# Reading a minibinder interface, substitution by substitution

The target, a GNAT family N-acetyltransferase or one domain of it: MALRPLNSAERALLEHLLSAEFDGAAELRAQLDRTEVVGPWAPGSVSVDLRVDEPGRHTGPSRLAPVGAAVLDEDGEYIGELLLWTDDAGRTLSALEYAWVTDDMPTVLPPVEHIWLV

The starting minibinder, 90 residues long: GKIFNNTIQIDPDKDLPQIFEVLSLRLPDGRYGVPVTFLDEKTDKKILTIKLPAIDLVEGEPEEVKVKDYLLTIVKTGDNITVTVTKLKN

Structure prediction before any mutation:
């Protein structure tokens, strides 16, 4: 349960998702340098809980950030979505989820070029 | 492509009302991604995301999908996708 910094793949995807145009995106993006990974959702999972060290921001309800991110394979087939979770009514990063629809759980995050932002 | 807001109904007769989030996406090929994530109402922690392949949705026509212990009924009405979730009995 030791916290770790974002790795390069996680950082790249979060930067990409937070480049989308939605209310609050800039505030969430400003958190990235203070964001640590708490741990994977399951052994080998690329979905991770996040922690941002900011006072008073972890007490409100969880919500999905309003950024649509389909994961498409090389043939353009839909293989999942990236979901960006927030706490405190959208104000604090709390998880990056890869919701895959392939037969096996992926153990590697998709590259940014496979993400279709809506 | 568009993010749809959903109106959601859960069958409360089985358990306490469950909270969930849906972020529906219109995909480049015209089908829809419809992840449905259940949250624990007491802890605000994610319990489960229902993972579905891309779905064809026709305006006003229900699409029923059974996943694990749940039946999802998904209906597109204009700019909305409505997901009704029923927990199946054992």
């Amino acid at each position: 349960m030791a916290l770790r910094p974002l790795n390069s793949a996680e950082r790249a995807l979060l930067e990409h998702l937070l480049s989308a145009e939605f209310d609050g995106a800039a505030e969430l993006r400003a958190q990235l340098d203070r964001t640590e990974v708490v741990g994977p959702w399951a052994p080998g999972s690329v979905s991770v809980d996040l922690r941002v060290d900011e006072p008073g921001r972890h007490t409100g309800p969880s919500r999905l950030a309003p950024v649509g991110a389909a994961v498409l394979d090389e043939d353009g087939e839909y293989i999942g979505e990236l979901l960006l979770w927030t706490d405190d009514a959208g104000r604090t990063l709390s998880a990056l989820e890869y919701a895959w629809v392939t037969d096996d759980m992926p153990t590697v995050l998709p590259p940014v070029e496979h993400i279709w932002l809506v | 492509g568009k993010i749809f807001n959903n109106t959601i109904q859960i069958d409360p007769d089985k358990d306490l009302p469950q909270i969930f989030e849906v972020l529906s996406l219109r995909l480049p090929d015209g089908r829809y991604g419809v992840p449905v994530t259940f949250l624990d109402e007491k802890t605000d922690k994610k319990i489960l995301t229902i993972k579905l392949p891309a779905i064809d949705l026709v305006e006003g026509e229900p699409e029923e999908v059974k996943v694990k212990d749940y039946l999802l009924t998904i209906v597109k009405t204009g700019d909305n996708i409505t997901v009704t979730v029923t927990k199946l009995k054992n």

The site spans target strands bearing E81, L83, W85 and W116, along with target loops containing W41, Y78 and the stretch from G60 to G68. All structures and binding effects here are predicted, not measured.

Each round alters the parent, meaning the best design so far. Residues belong to the binder unless marked as the target's.

## The binder's strands

Round 1. Strand residue T37 rests against target W85. Which way does T37→A shift affinity?

Prediction: Upward; affinity likely rises, and this variant becomes the parent. A37 still meets target W85, while E21 gains a salt bridge to target R63. A smaller side chain may let the binder settle more comfortably against the ring.

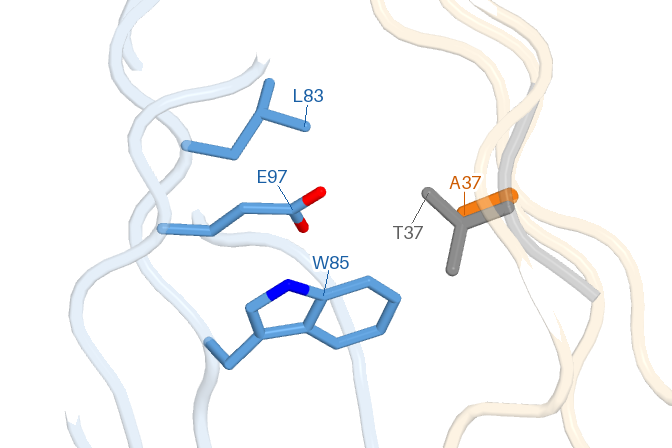
T37→A, with the old side chain gray, the new one orange, and target L83, W85 and E97 blue. Only one of the repeated predictions is pictured each time, with dashes for its possible hydrogen bonds; the discussion ignores those that don't recur across predictions.

Round 2. Strand residue R26 grazes target W116 and V118. Is R26→I deleterious to binding?

Prediction: No, it is about neutral, and the parent stays. Isoleucine only brushes target W116, and K45 gains a salt bridge to target D87. The arginine seems to contribute little.

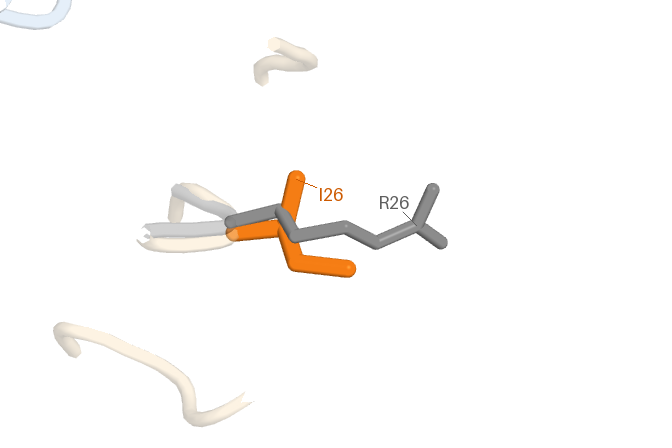
R26→I, with no target residue near enough to draw.

Round 3. E21, on the same strand, lies against target R63 and pairs with its charge. Should E21→W be considered a downgrade?

Prediction: Yes, a downgrade. Tryptophan reaches target L64, but that hydrophobic contact apparently cannot replace the salt bridge.

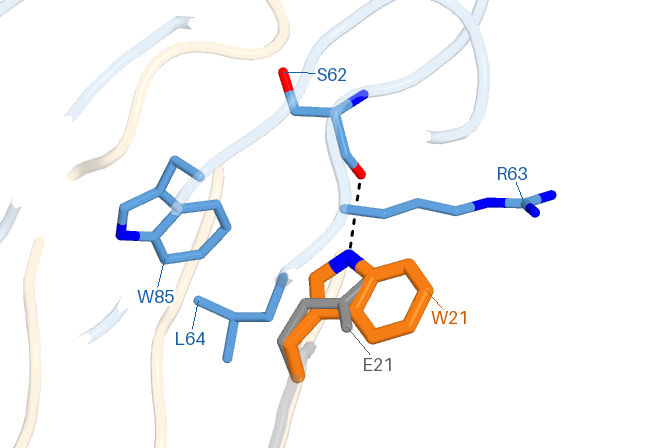
E21→W beside target S62, R63, L64 and W85.

Round 4. R26 still sits at the fringe of target W116 and V118. Does binding get worse or better with R26→P?

Prediction: Worse, most likely. P26 makes a backbone hydrogen bond to target W116 and touches target V118, which I3 no longer reaches. Proline lacks an amide hydrogen and may distort the strand.

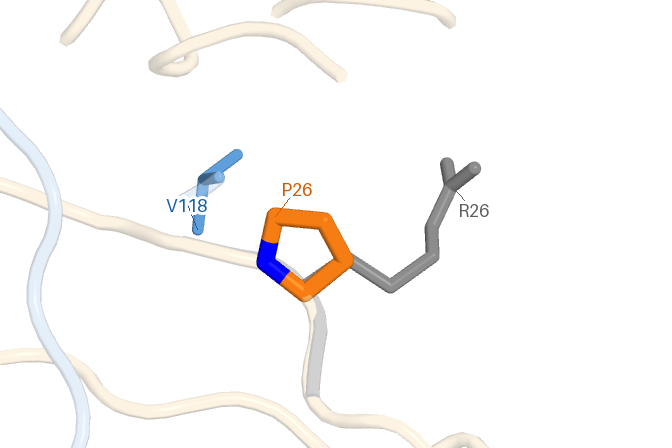
R26→P beside target V118.

## The binder's loops and neighboring strands

Round 5. Loop residue A54 leans on target Y78. Should we expect A54→L to boost binding?

Prediction: No, expect a steep decline. The variant cannot be placed reliably on the target. Leucine may be too large for the space beside the tyrosine.

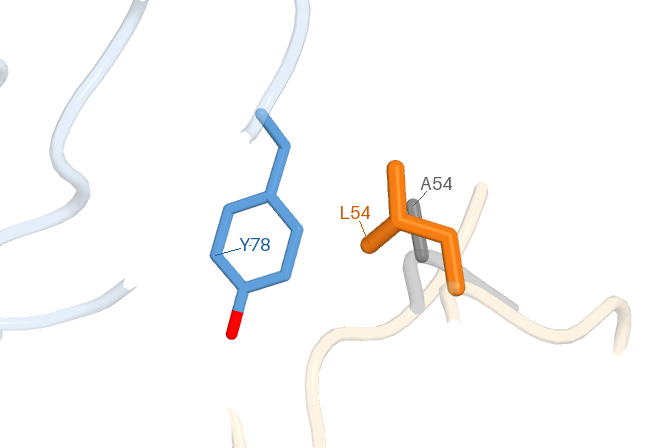
A54→L beside target Y78.

Round 6. Loop residue P28 contacts target L72 and W116. Strand residue G33 skims target Y78 and E81, and loop residue L52 skims target Y78 and V101. Is a colleague right that P28→D/G33→V/L52→I binds more poorly than the parent?

Prediction: Yes, much poorer binding is expected, with no dependable arrangement of the complex. A charge beside hydrophobic residues could hurt, as could bulk in place of glycine, but the effects cannot be separated.

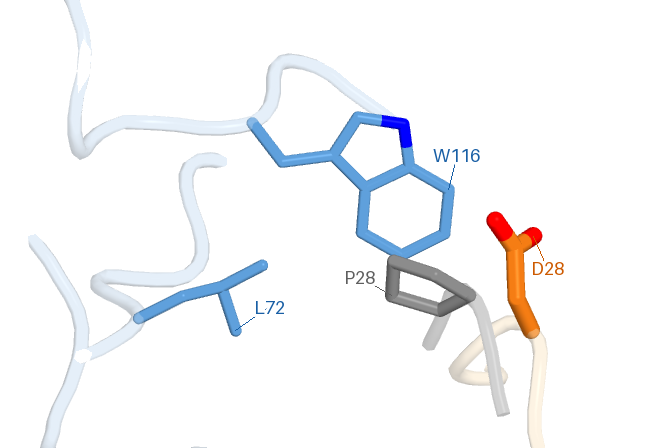
P28→D beside target L72 and W116.

Round 7. On the strands, I3 touches target V67, G68 and V118, while L48 has no lasting partner. Loop residue D44 meets target P61 and makes a backbone hydrogen bond to target S62. Which way does I3→D/D44→N/L48→E move affinity?

Prediction: Neither way; affinity is likely unchanged, so the parent stays. D3 loses its contacts and E48 makes none. N44 adds a bond between its backbone and that of target S62, L23 meets target P66, and K45 pairs with target D87. Gains may offset losses.

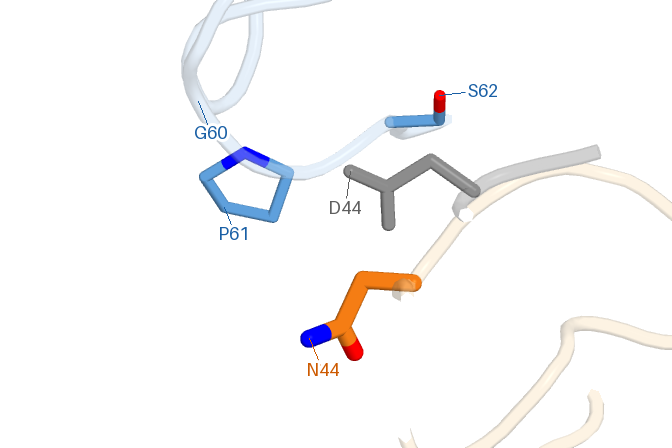
D44→N beside target G60, P61 and S62.

Round 8. E21 forms a salt bridge with target R63. Is E21→K deleterious?

Prediction: Yes, deleterious. Lysine finds no stable contact, plausibly because the target's arginine repels another positive charge.

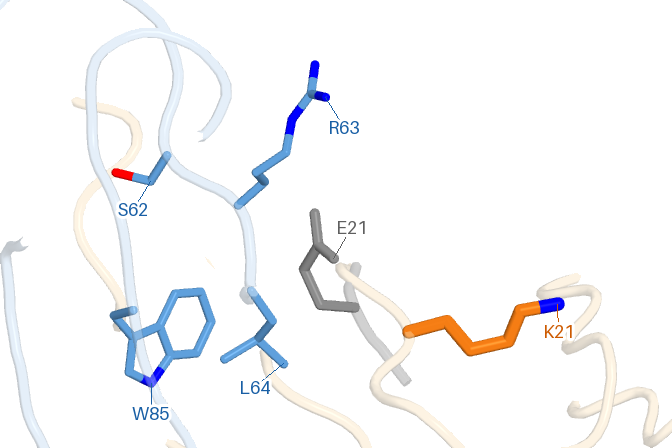
E21→K with target S62, R63, L64 and W85.

Round 9. The methyl group of A54 sits against target Y78. Would A54→E count as a downgrade?

Prediction: Yes, a large one, and the binder's placement becomes uncertain. Since both leucine and glutamate fare badly, size may matter more here than polarity.

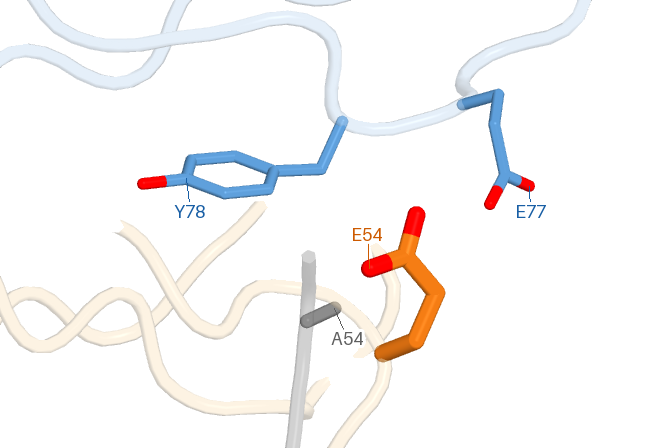
A54→E, laid onto the parent's pose, near target E77 and Y78.

Round 10. P28 touches target L72 and W116, strand residue L39 touches target S62 and W85, and loop residue K51 touches target A99 and W100. Is binding worse or better with P28→D/L39→D/K51→Y?

Prediction: Far worse, most likely, with no convincing complex. The aspartates may spoil nonpolar packing. P28→D also appears in round 6, but neither round isolates it.

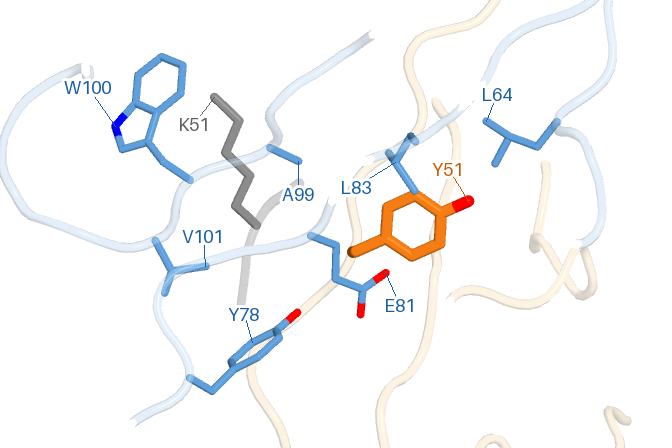
K51→Y, laid onto the parent's pose, among target residues including Y78, E81, A99 and W100.

Round 11. Along one strand, L23 lightly brushes target L64 through V67, E81 and L83; L25 meets target G68, E81 and V118; and L27 meets target Y78. Should L23→R/L25→E/L27→S boost binding?

Prediction: No, expect a sharp decline. No trustworthy pose emerges. Making all three leucines polar probably removes a hydrophobic surface that the target buries.

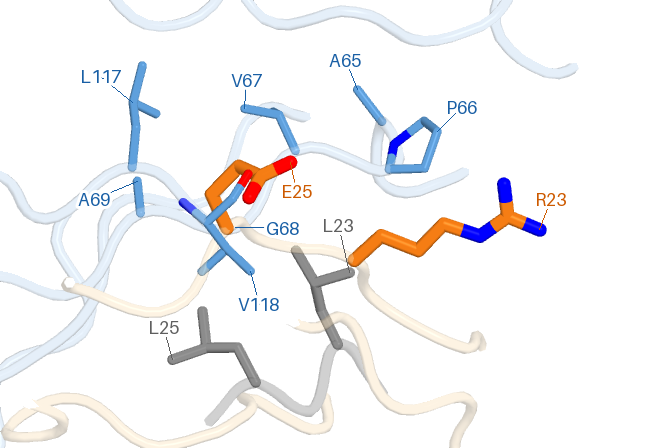
L25→E and L23→R, laid onto the parent's pose, near target A65 through A69, L117 and V118.

Round 12. I3 contacts target V67, G68 and V118, strand residue I19 has no persistent target contact, and P28 lies against target L72 and W116. Does I3→T/I19→D/P28→Y weaken binding, as a colleague suspects?

Prediction: Yes, it is expected to weaken greatly, and the binding geometry is unresolved. Tyrosine might crowd the site, or aspartate might unsettle the binder's strand.

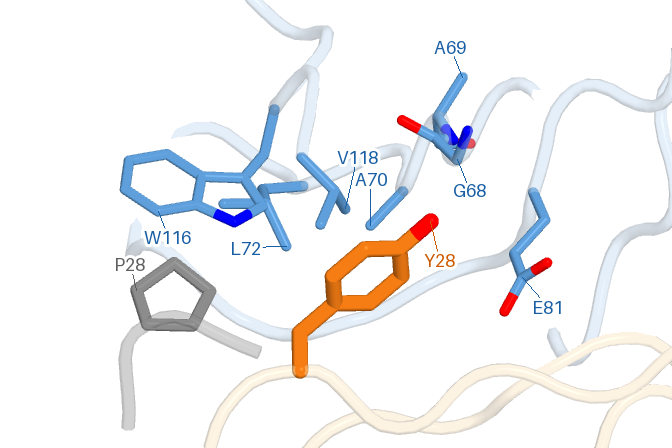
P28→Y, laid onto the parent's pose, near target residues including A70, L72 and W116.

Round 13. R26 grazes target W116 and V118, and D44 engages target P61 and S62. Loop residue K46 rests on target W41 and W85 and forms a salt bridge with target E97. In which direction does R26→E/D44→E/K46→P shift affinity?

Prediction: Upward; affinity likely rises, and all three substitutions enter the parent. E26 just reaches target W116, E44 keeps target P61 and bonds backbone to backbone with target S62, and P46 retains target W41 and W85. K45 gains a salt bridge to target D87, while those from positions 21 and 46 disappear. Proline may steady the loop, though no single substitution can take the credit.

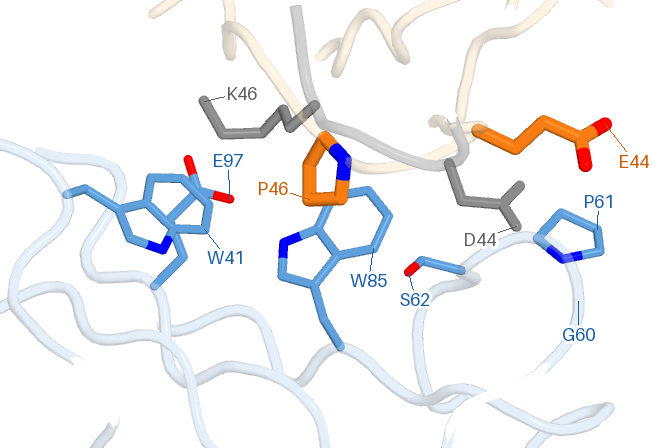
K46→P and D44→E with target W41, G60, P61, S62, W85 and E97.

Round 14. L52 makes only glancing contact with target Y78 and V101. Is L52→P deleterious?

Prediction: No, it is advantageous and is carried forward. P52 remains peripheral, but neighboring K51 now hydrogen-bonds to target Y78 and lies against target Y78 and E81, although P28 loses target L72. Proline may shape the loop so that the lysine is better placed.

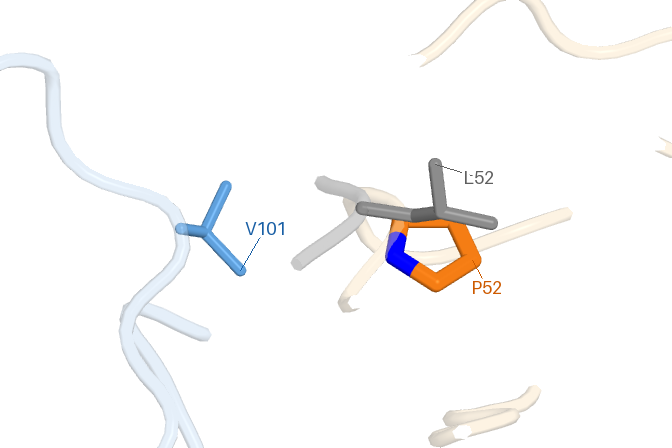
L52→P beside target V101.

## Along the target's G60 to G68 loop

Round 15. L25 contacts target G68, E81 and V118, P28 contacts target W116, and E44 engages target P61 and S62. Is L25→H/P28→V/E44→W a downgrade?

Prediction: No, essentially a lateral move, and the parent stays. Those contacts persist, perhaps explaining the tolerance. H25 adds a hydrogen bond to target E81 and W44 reaches target G60, while K51 loses target E81.

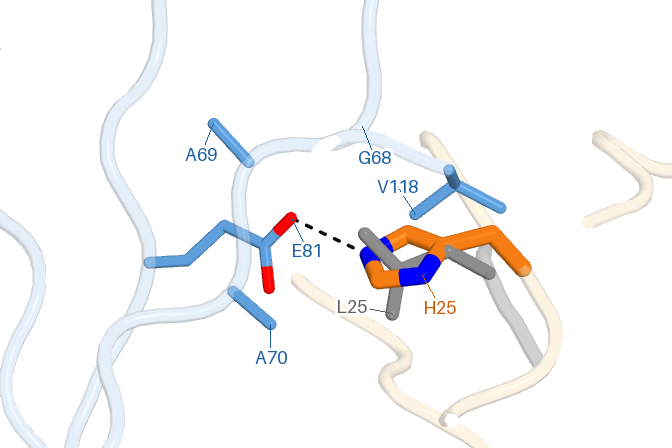
L25→H with target G68, A69, A70, E81 and V118.

Round 16. L23 skims target L64 through G68, E81 and L83; E44 holds target P61 and S62; and loop residue P53 rests on target V101. Does L23→Y/E44→I/P53→V make binding worse or better?

Prediction: Much worse, most likely. Y23 settles against target L64, A65 and P66, but I44 disengages and V53 only grazes target Y78. Despite some gains elsewhere, E21 loses its hydrogen bond to target L64, P35 loses target L83, and L39 loses target S62. Together, the substitutions may shift how the binder sits.

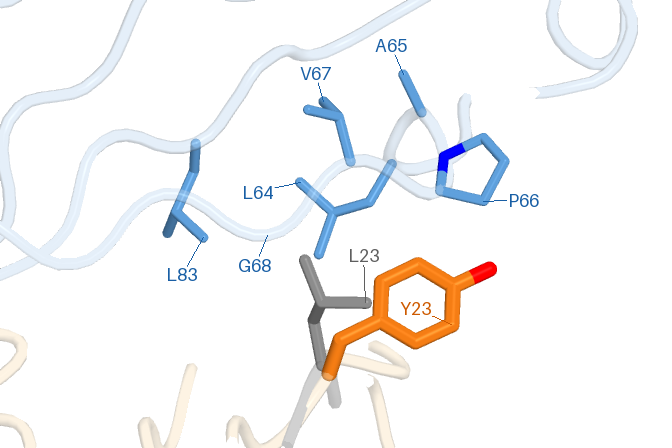
L23→Y with target L64 through G68 and L83.

Round 17. E21 lies against target R63, L64 and W85 and hydrogen-bonds to the backbone of target L64. Should we expect a boost from E21→L?

Prediction: No, expect a large decline. L21 has no steady partner, L39 loses target S62, and E44 releases target P61 and S62, though T49 gains target A99. Leucine's side chain cannot accept the hydrogen bond, which may help secure this whole target loop.

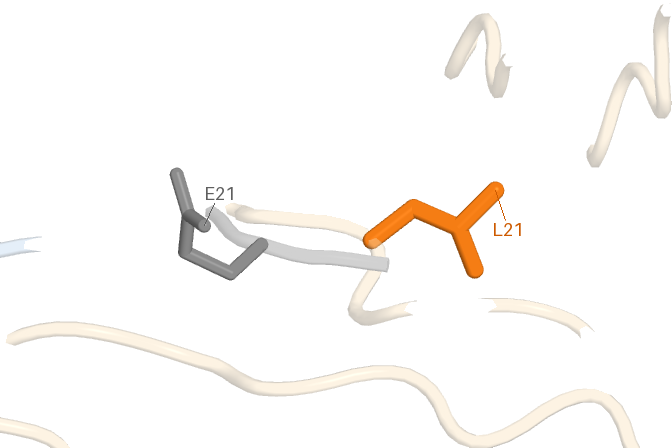
E21→L, with the parent laid onto the new pose and no target residue near enough to draw.

## The whole interface

The best design comes from round 14, carries R26→E/T37→A/D44→E/K46→P/L52→P, and is predicted to bind far better than the start, with a confidently modelled interface.

Its sequence: GKIFNNTIQIDPDKDLPQIFEVLSLELPDGRYGVPVAFLDEKTEKPILTIKPPAIDLVEGEPEEVKVKDYLLTIVKTGDNITVTVTKLKN

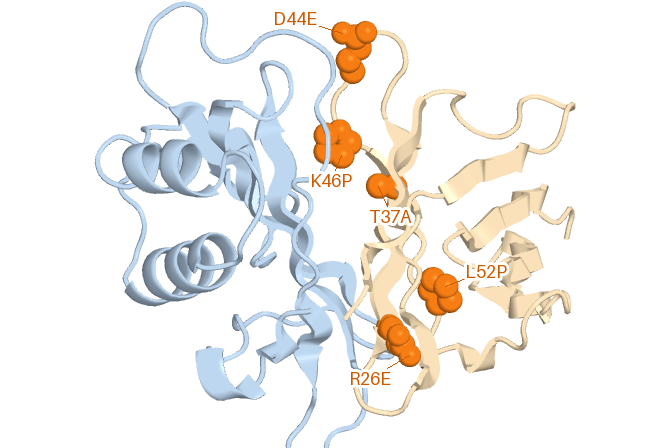
The final complex, with the target pale blue, the binder pale orange and side chains that differ from the start as orange spheres.

The predictions favor glutamate at binder position 21, facing target R63 and L64, and small alanines at 37 and 54, against target W85 and Y78 respectively. They also favor proline at 52, beside a K51 that reaches target Y78, E81 and A99 through V101.

The favored design packs nonpolar L25, L27, P28, P35, L39, P46 and P53 against the target, though these are changed only in groups or not at all. Polar links join R31, K45 and T49 to target E77, D87 and E97 respectively. Position 44 bonds through its backbone and accepts several side chains in combination with other changes.

The predictions argue against tryptophan, lysine or leucine at 21, larger residues at 54, proline in the strand at 26, and making leucines 23, 25 and 27 polar together.